# Design review: a minibinder against a DUF3305 domain-containing protein

Target, a DUF3305 domain-containing protein from Pseudomonadota: MQLASLPIAVIMQRRVVQHRWADEVWSAIAVLTDPGGLPPMQPLPSGGGREAYLVSGLELQLYPDENDGYFENWIAPESKVFVMWRMQEGRAMPLKASVSYAEGTRMFDSGEAADGVAMPPDIHNWLAGYLREHYQPRDPGERHGRRARRQER

Starting binder, 79 residues: MSEDELILEWFRRNPDDFLVVLIYLLFRSMGGRVTFREYLEDPEIREEIMRMVLEFLEEELGFEPEDLERLRRALRRLA

The predicted pose of the binder on its target:
Amino acid sequence: MQLASLPIAVIMQRRVVQHRWADEVWSAIAVLTDPGGLPPMQPLPSGGGREAYLVSGLELQLYPDENDGYFENWIAPESKVFVMWRMQEGRAMPLKASVSYAEGTRMFDSGEAADGVAMPPDIHNWLAGYLREHYQPRDPGERHGRRARRQER
Amino acid sequence: MSEDELILEWFRRNPDDFLVVLIYLLFRSMGGRVTFREYLEDPEIREEIMRMVLEFLEEELGFEPEDLERLRRALRRLA
Repeated sequence: MQLASLPIAVIMQRRVVQHRWADEVWSAIAVLTDPGGLPPMQPLPSGGGREAYLVSGLELQLYPDENDGYFENWIAPESKVFVMWRMQEGRAMPLKASVSYAEGTRMFDSGEAADGVAMPPDIHNWLAGYLREHYQPRDPGERHGRRARRQER
Repeated sequence: MSEDELILEWFRRNPDDFLVVLIYLLFRSMGGRVTFREYLEDPEIREEIMRMVLEFLEEELGFEPEDLERLRRALRRLA
């Protein structure tokens, strides 16, 4: 079951590129904590072949069976928030986000459009609190404690 | 009333000023500790926060000077 959640908003970007085979590049470029009542999609000022917009309504959701992935990401030199997105009605829209390294890898391996953006300090601190409460990096070896890992099930 | 409730109540009363809210949310996301009320009420604090966030947007997110100037104008409407 879900043990924690945090509302977030994602800044998406479209850039026009001068390339023979590609006219535009879409990406997620930032994530921030959402206070909970922002418009679902808000254009940001832009020009010069760029478009940026803030999309609200997503959550980071933490599940205990992904805890190893959360910890691995949290201790990384550059912790990331992984954002999966798809084209919807002519615009890239974020569908899902995760702070699990394993989940991020699955997003990239699945062929879905995804980006890893820098994890903001406030989200990094929030994840630290979760890991302090719910994660034991030193699982009780081989005794009945092997249970913390999914393969134990 | 929570900080998030104060932000959203202000935005409801000032719907044309989404960019003012966005700059604060980015500042807070960067680890900033100034409250929303202090941000709204102290022009000197607001200018400093604006400078920090706009530098972040330029350096990390690739915003161009024209885009940053639009954001700067929006924030200064509070004055």

The site centers on target residues Ile29 to Leu54, where strands bearing Leu32, Gln42 and Leu54 alternate with loops rich in proline and glycine. Binder helix 1 lies against target Pro35, helix 2 covers the leucines, and helix 5 follows the loop from Pro45 to Arg50.

All structures and binding outcomes here are computed, and none has experimental support. Each design is built from, and compared with, the best so far, called the incumbent.

## 1. Arg28Met

Binder Arg28, in helix 2, grazes target Pro35 and Asp122. The modeled complex suggests that Arg28Met greatly loosens binding, so the start remains the incumbent. Methionine keeps only a faint contact with Asp122, and losing a positive charge near that carboxylate may be the cost.

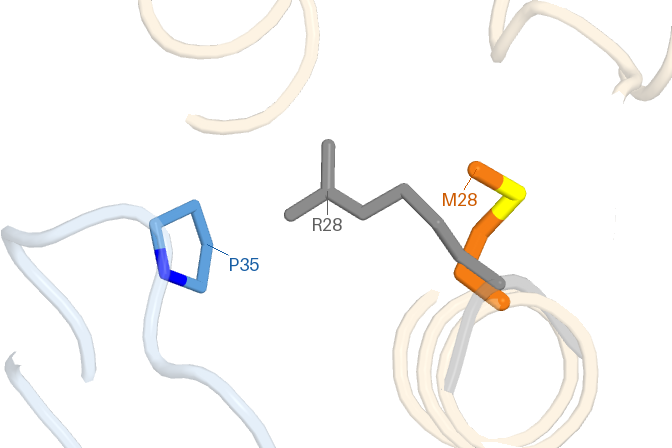
Arg28Met near target Pro35, with the old side chain gray, the new one orange and the target blue. Only one of the repeated predictions is pictured each time, with dashes for its possible hydrogen bonds; the text counts only contacts that most of the models share.

## 2. Ser29His

Binder Ser29, in helix 2, touches target Leu32 and shares a backbone hydrogen bond with target Asp122. Against Ser29His, the incumbent has a large predicted advantage. Histidine reaches target Pro120 and bonds to the Val31 backbone, but the Asp122 bond disappears, perhaps because the ring pushes the backbones apart.

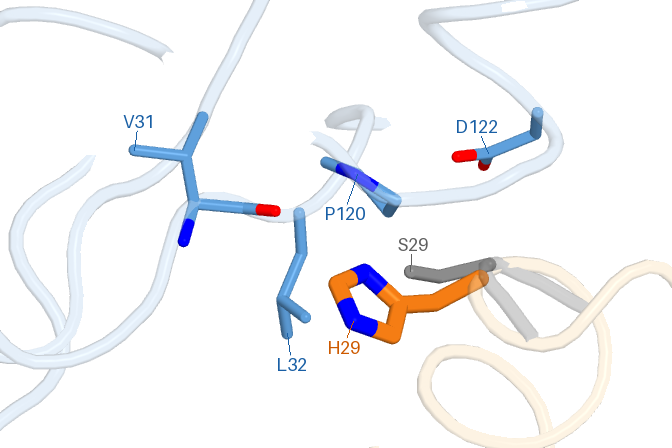
Ser29His with target Val31, Leu32, Pro120 and Asp122.

## 3. Phe18His and Leu71Val

Binder Phe18, in helix 2, rests on target Gln42 and Leu54, while Leu71, in helix 5, meets target Pro45. With Phe18His and Leu71Val, the predicted hold loosens sharply. Histidine hydrogen-bonds to Gln42 but leaves Leu54, and valine scarcely reaches Pro45. Either loss of nonpolar contact could be responsible.

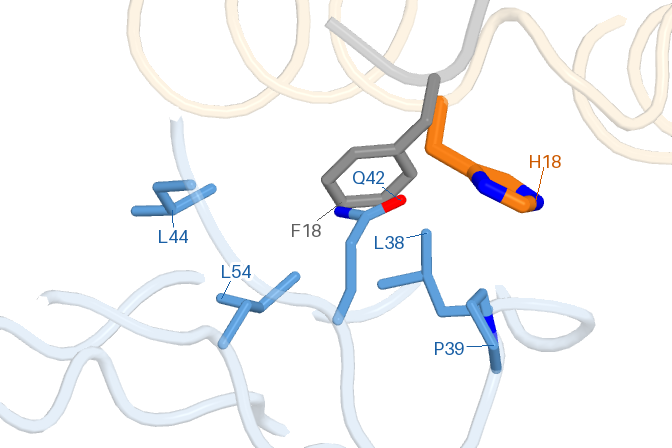
Phe18His with target Gln42, Leu44 and Leu54.

## 4. Phe63Ser

Binder Phe63, in the loop before helix 5, brushes target Leu44, Pro45 and Ala52. Modeling suggests that Phe63Ser loosens binding. Serine bonds to the Pro45 backbone and other hydrogen bonds form nearby, but binder Leu61 loses target Ile29, and binder Asp67 loses target Ser46 and Gly47. The ring may help position its neighbors.

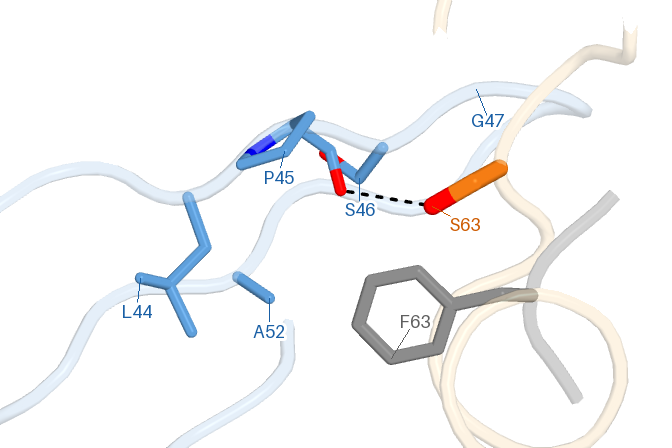
Phe63Ser with target Leu44, Pro45 and Ala52.

## 5. Leu25Tyr

Binder Leu25, in helix 2, sits among target Leu32, Pro35 and Leu38. Between Leu25Tyr and the incumbent, the prediction strongly favors the incumbent. The variant cannot be placed reliably on the target, so its contacts are unknown. Tyrosine may be too large for this nonpolar patch.

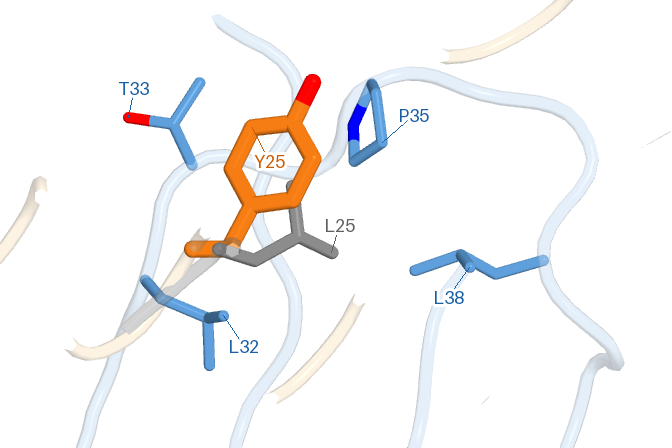
Leu25Tyr with target Leu32, Pro35 and Leu38.

## 6. Arg70Ala

Binder Arg70, in helix 5, lies against target Pro45 and bonds to the Ser46 backbone. With Arg70Ala, the predicted hold tightens, and this design becomes the incumbent. Alanine keeps the Pro45 contact without the hydrogen bond. Removing a flexible, positive side chain near the loop carrying target Arg50 may outweigh that loss.

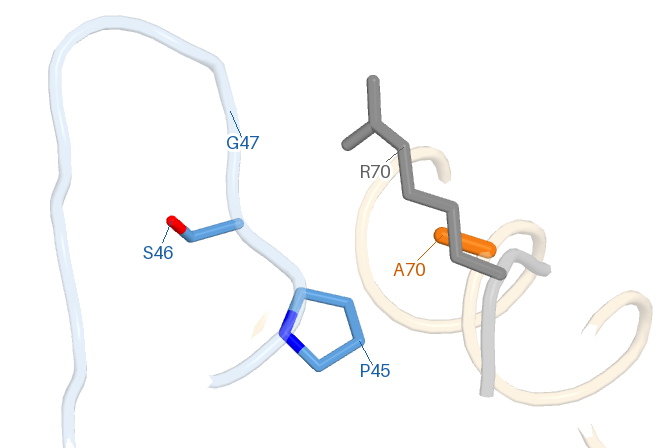
Arg70Ala with target Pro45, Ser46 and Gly47.

## 7. Asp4Leu

Binder Asp4, in helix 1, contacts target Pro35. The modeled complex suggests that Asp4Leu loosens binding considerably. Leucine only skims Pro35, and binder Leu8 loses target Gly37. Aspartate suits the first turn of a helix and may help seat this one.

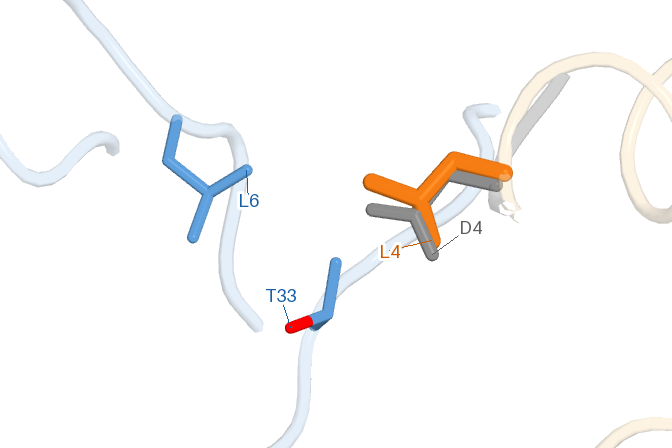
Asp4Leu with target Leu6 and Thr33, the old binder overlaid on the new pose.

## 8. Phe63Asp and Glu64Gln

In the binder loop, Phe63 lightly touches target Pro45 and Ala52, and Glu64 leans on target Arg50. Against Phe63Asp with Glu64Gln, the incumbent has a wide predicted lead. Glutamine retains Arg50 and aspartate just reaches it, while binder Leu61 loses target Ile29 and Ala30. This echoes Phe63Ser, although the two substitutions' effects cannot be separated.

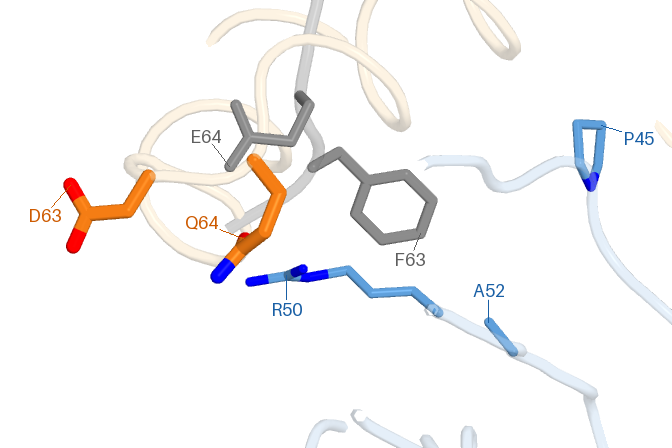
Phe63Asp and Glu64Gln with target Pro45, Arg50 and Ala52.

## 9. Asp17Gly

Binder Asp17, in the loop before helix 2, has no lasting target contact. With Asp17Gly, the computed hold tightens, giving a new incumbent. Glycine has no lasting contact either, but binder Phe18 gains target Leu44, binder Leu22 gains target Leu54, and the binder's Leu61 backbone bonds to target Arg50. A more permissive turn may let helix 2 settle.

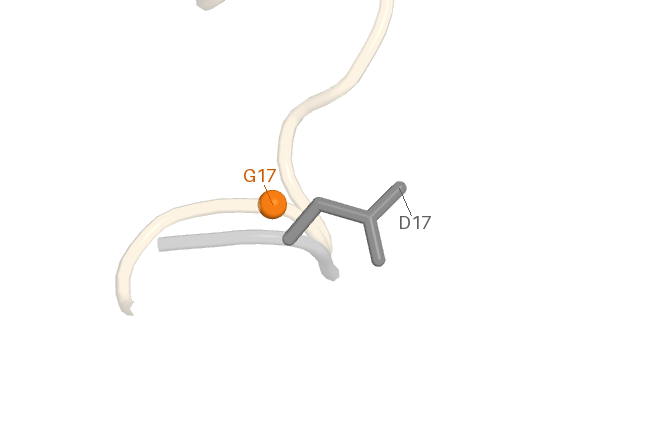
Asp17Gly, with no target residue close enough to draw.

## 10. Leu8Arg and Leu19Thr

Binder Leu8, in helix 1, spans target Pro35 to Gly37, and Leu19, in helix 2, touches target Pro45. Modeling suggests that Leu8Arg with Leu19Thr tightens binding, and both are carried forward. Arginine bonds to the Pro35 backbone, while threonine largely withdraws from Pro45. Binder Ile7, Leu26 and Phe63 gain target Pro35, Leu32 and Ile29 respectively, though binder Phe18 and Leu22 shed some contacts. The new bond may help, but neither substitution is tested alone.

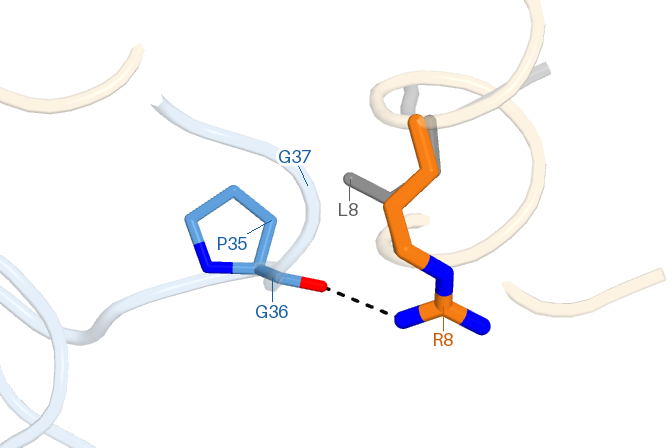
Leu8Arg with target Pro35, Gly36 and Gly37.

## 11. Phe18Ile

Binder Phe18 still rests on target Gln42 and Leu54. For Phe18Ile versus the incumbent, the predicted advantage goes to the incumbent. Isoleucine keeps Gln42 but misses Leu54, suggesting that reach matters as well as hydrophobicity. Binder Phe63 and Glu64 also lose contacts.

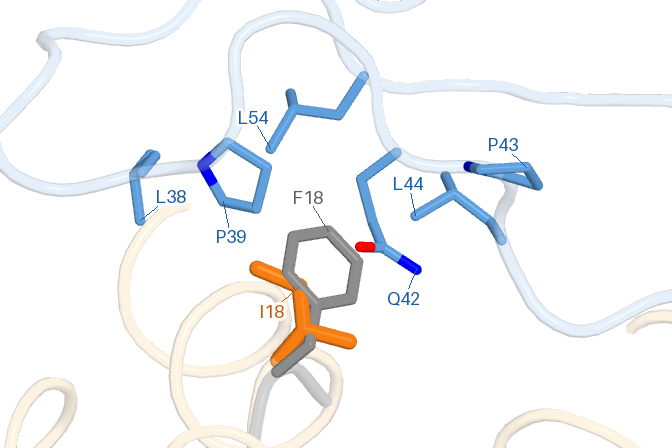
Phe18Ile with target Gln42, Leu44 and Leu54.

## 12. Leu25Pro and Asp67Ser

Binder Leu25 now touches target Pro35, while Asp67, in helix 5, hydrogen-bonds to target Ser46 and the backbone from Gly47 to Arg50. With Leu25Pro and Asp67Ser, the predicted hold loosens drastically. No dependable pose emerges. Proline probably distorts helix 2, and serine lacks the carboxylate that suits the target loop, so either could be at fault.

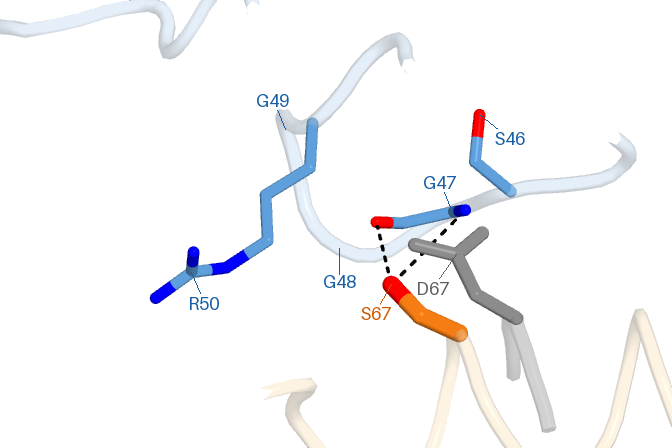
Asp67Ser with target Ser46 through Arg50.

## 13. Leu6Glu

Binder Leu6, in helix 1, makes no consistent target contact. The modeled complex suggests that Leu6Glu leaves binding about the same, and the incumbent stays. Glutamate does not engage the target either, which probably explains the tolerance.

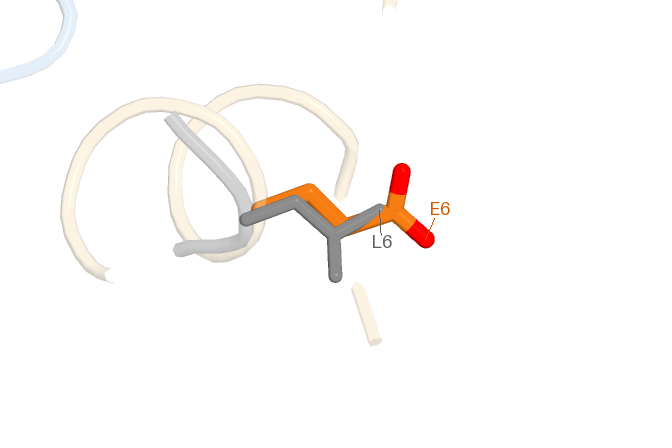
Leu6Glu, with no target residue near enough to show.

## 14. Arg8Gln

Binder Arg8 touches target Pro35 and Gly36 and bonds to the Pro35 backbone. Arg8Gln versus the incumbent is roughly a predicted tie, so arginine stays. Glutamine reproduces these contacts, suggesting that a hydrogen-bond donor serves here without a charge.

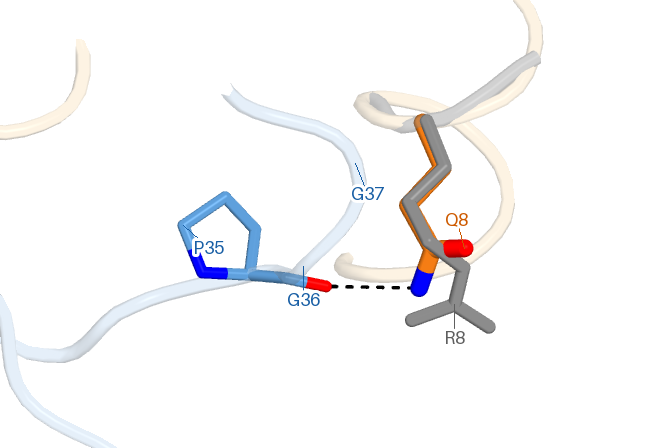
Arg8Gln with target Pro35, Gly36 and Gly37.

## 15. Glu66Arg

Binder Glu66, in helix 5, lies along target Gly47 and Gly49. With Glu66Arg, the predicted hold is essentially unchanged, and the substitution is not kept. Arginine adds target Gly48, while binder Glu64 loses target Gly49 and its salt bridge to Arg50. These changes may cancel, or each may matter little.

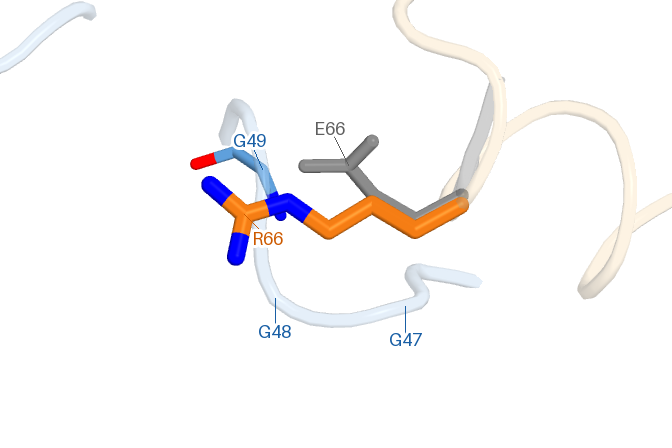
Glu66Arg with target Gly47, Gly48 and Gly49.

## 16. Phe18Thr and Ala70Tyr

Binder Phe18 covers target Gln42 and Leu54, and binder Ala70 meets target Pro45 and Ser46. Modeling suggests that Phe18Thr with Ala70Tyr loosens binding. Threonine touches target Pro39 instead, tyrosine keeps only Pro45, and binder Phe63 and Glu64 lose contacts. Losing Leu54 fits the other Phe18 variants, though tyrosine may contribute.

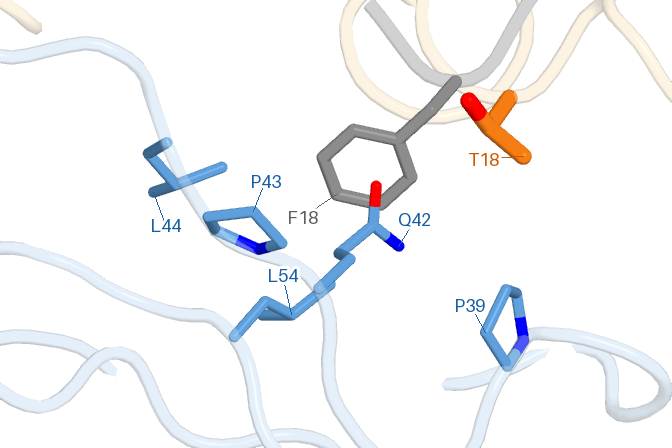
Phe18Thr with target Pro39, Gln42 and Leu54.

## The final design and what the target favors

The best design is design 10, which carries Leu8Arg, Asp17Gly, Leu19Thr and Arg70Ala. Its interface is confidently modeled, and its predicted binding is far better than the start's.

Final sequence: MSEDELIREWFRRNPDGFTVVLIYLLFRSMGGRVTFREYLEDPEIREEIMRMVLEFLEEELGFEPEDLEALRRALRRLA

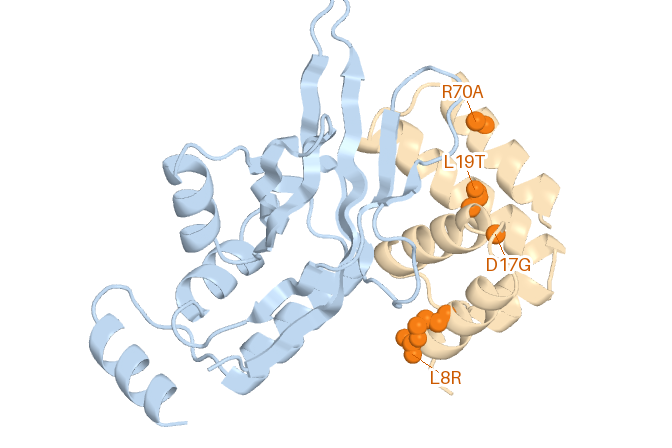
The final complex, with the target pale blue, the binder pale orange and side chains that differ from the start as orange spheres.

The predictions favor a nonpolar center on binder helix 2, with Phe18 reaching target Leu54 and Leu25 against target Pro35. Binder Leu22, Leu26, Phe63 and Leu71 extend this surface over target Leu44, Leu32, Ile29 and Pro45.

Around that center, the favored design bonds to target backbone through a donor at binder position 8 (arginine or glutamine), the backbone of a small Ser29, and Asp67, which is never tested alone. The predictions also prefer the binder to have aspartate at 4, glycine at 17, arginine at 28 and alanine at 70, while positions 6 and 66 tolerate the charge changes tried.

They argue against removing the binder's rings at 18 and 63, adding bulk at 25 or 29, and probably placing proline in helix 2. An added hydrogen bond is no guarantee, since several variants gain one and are still predicted to bind less well.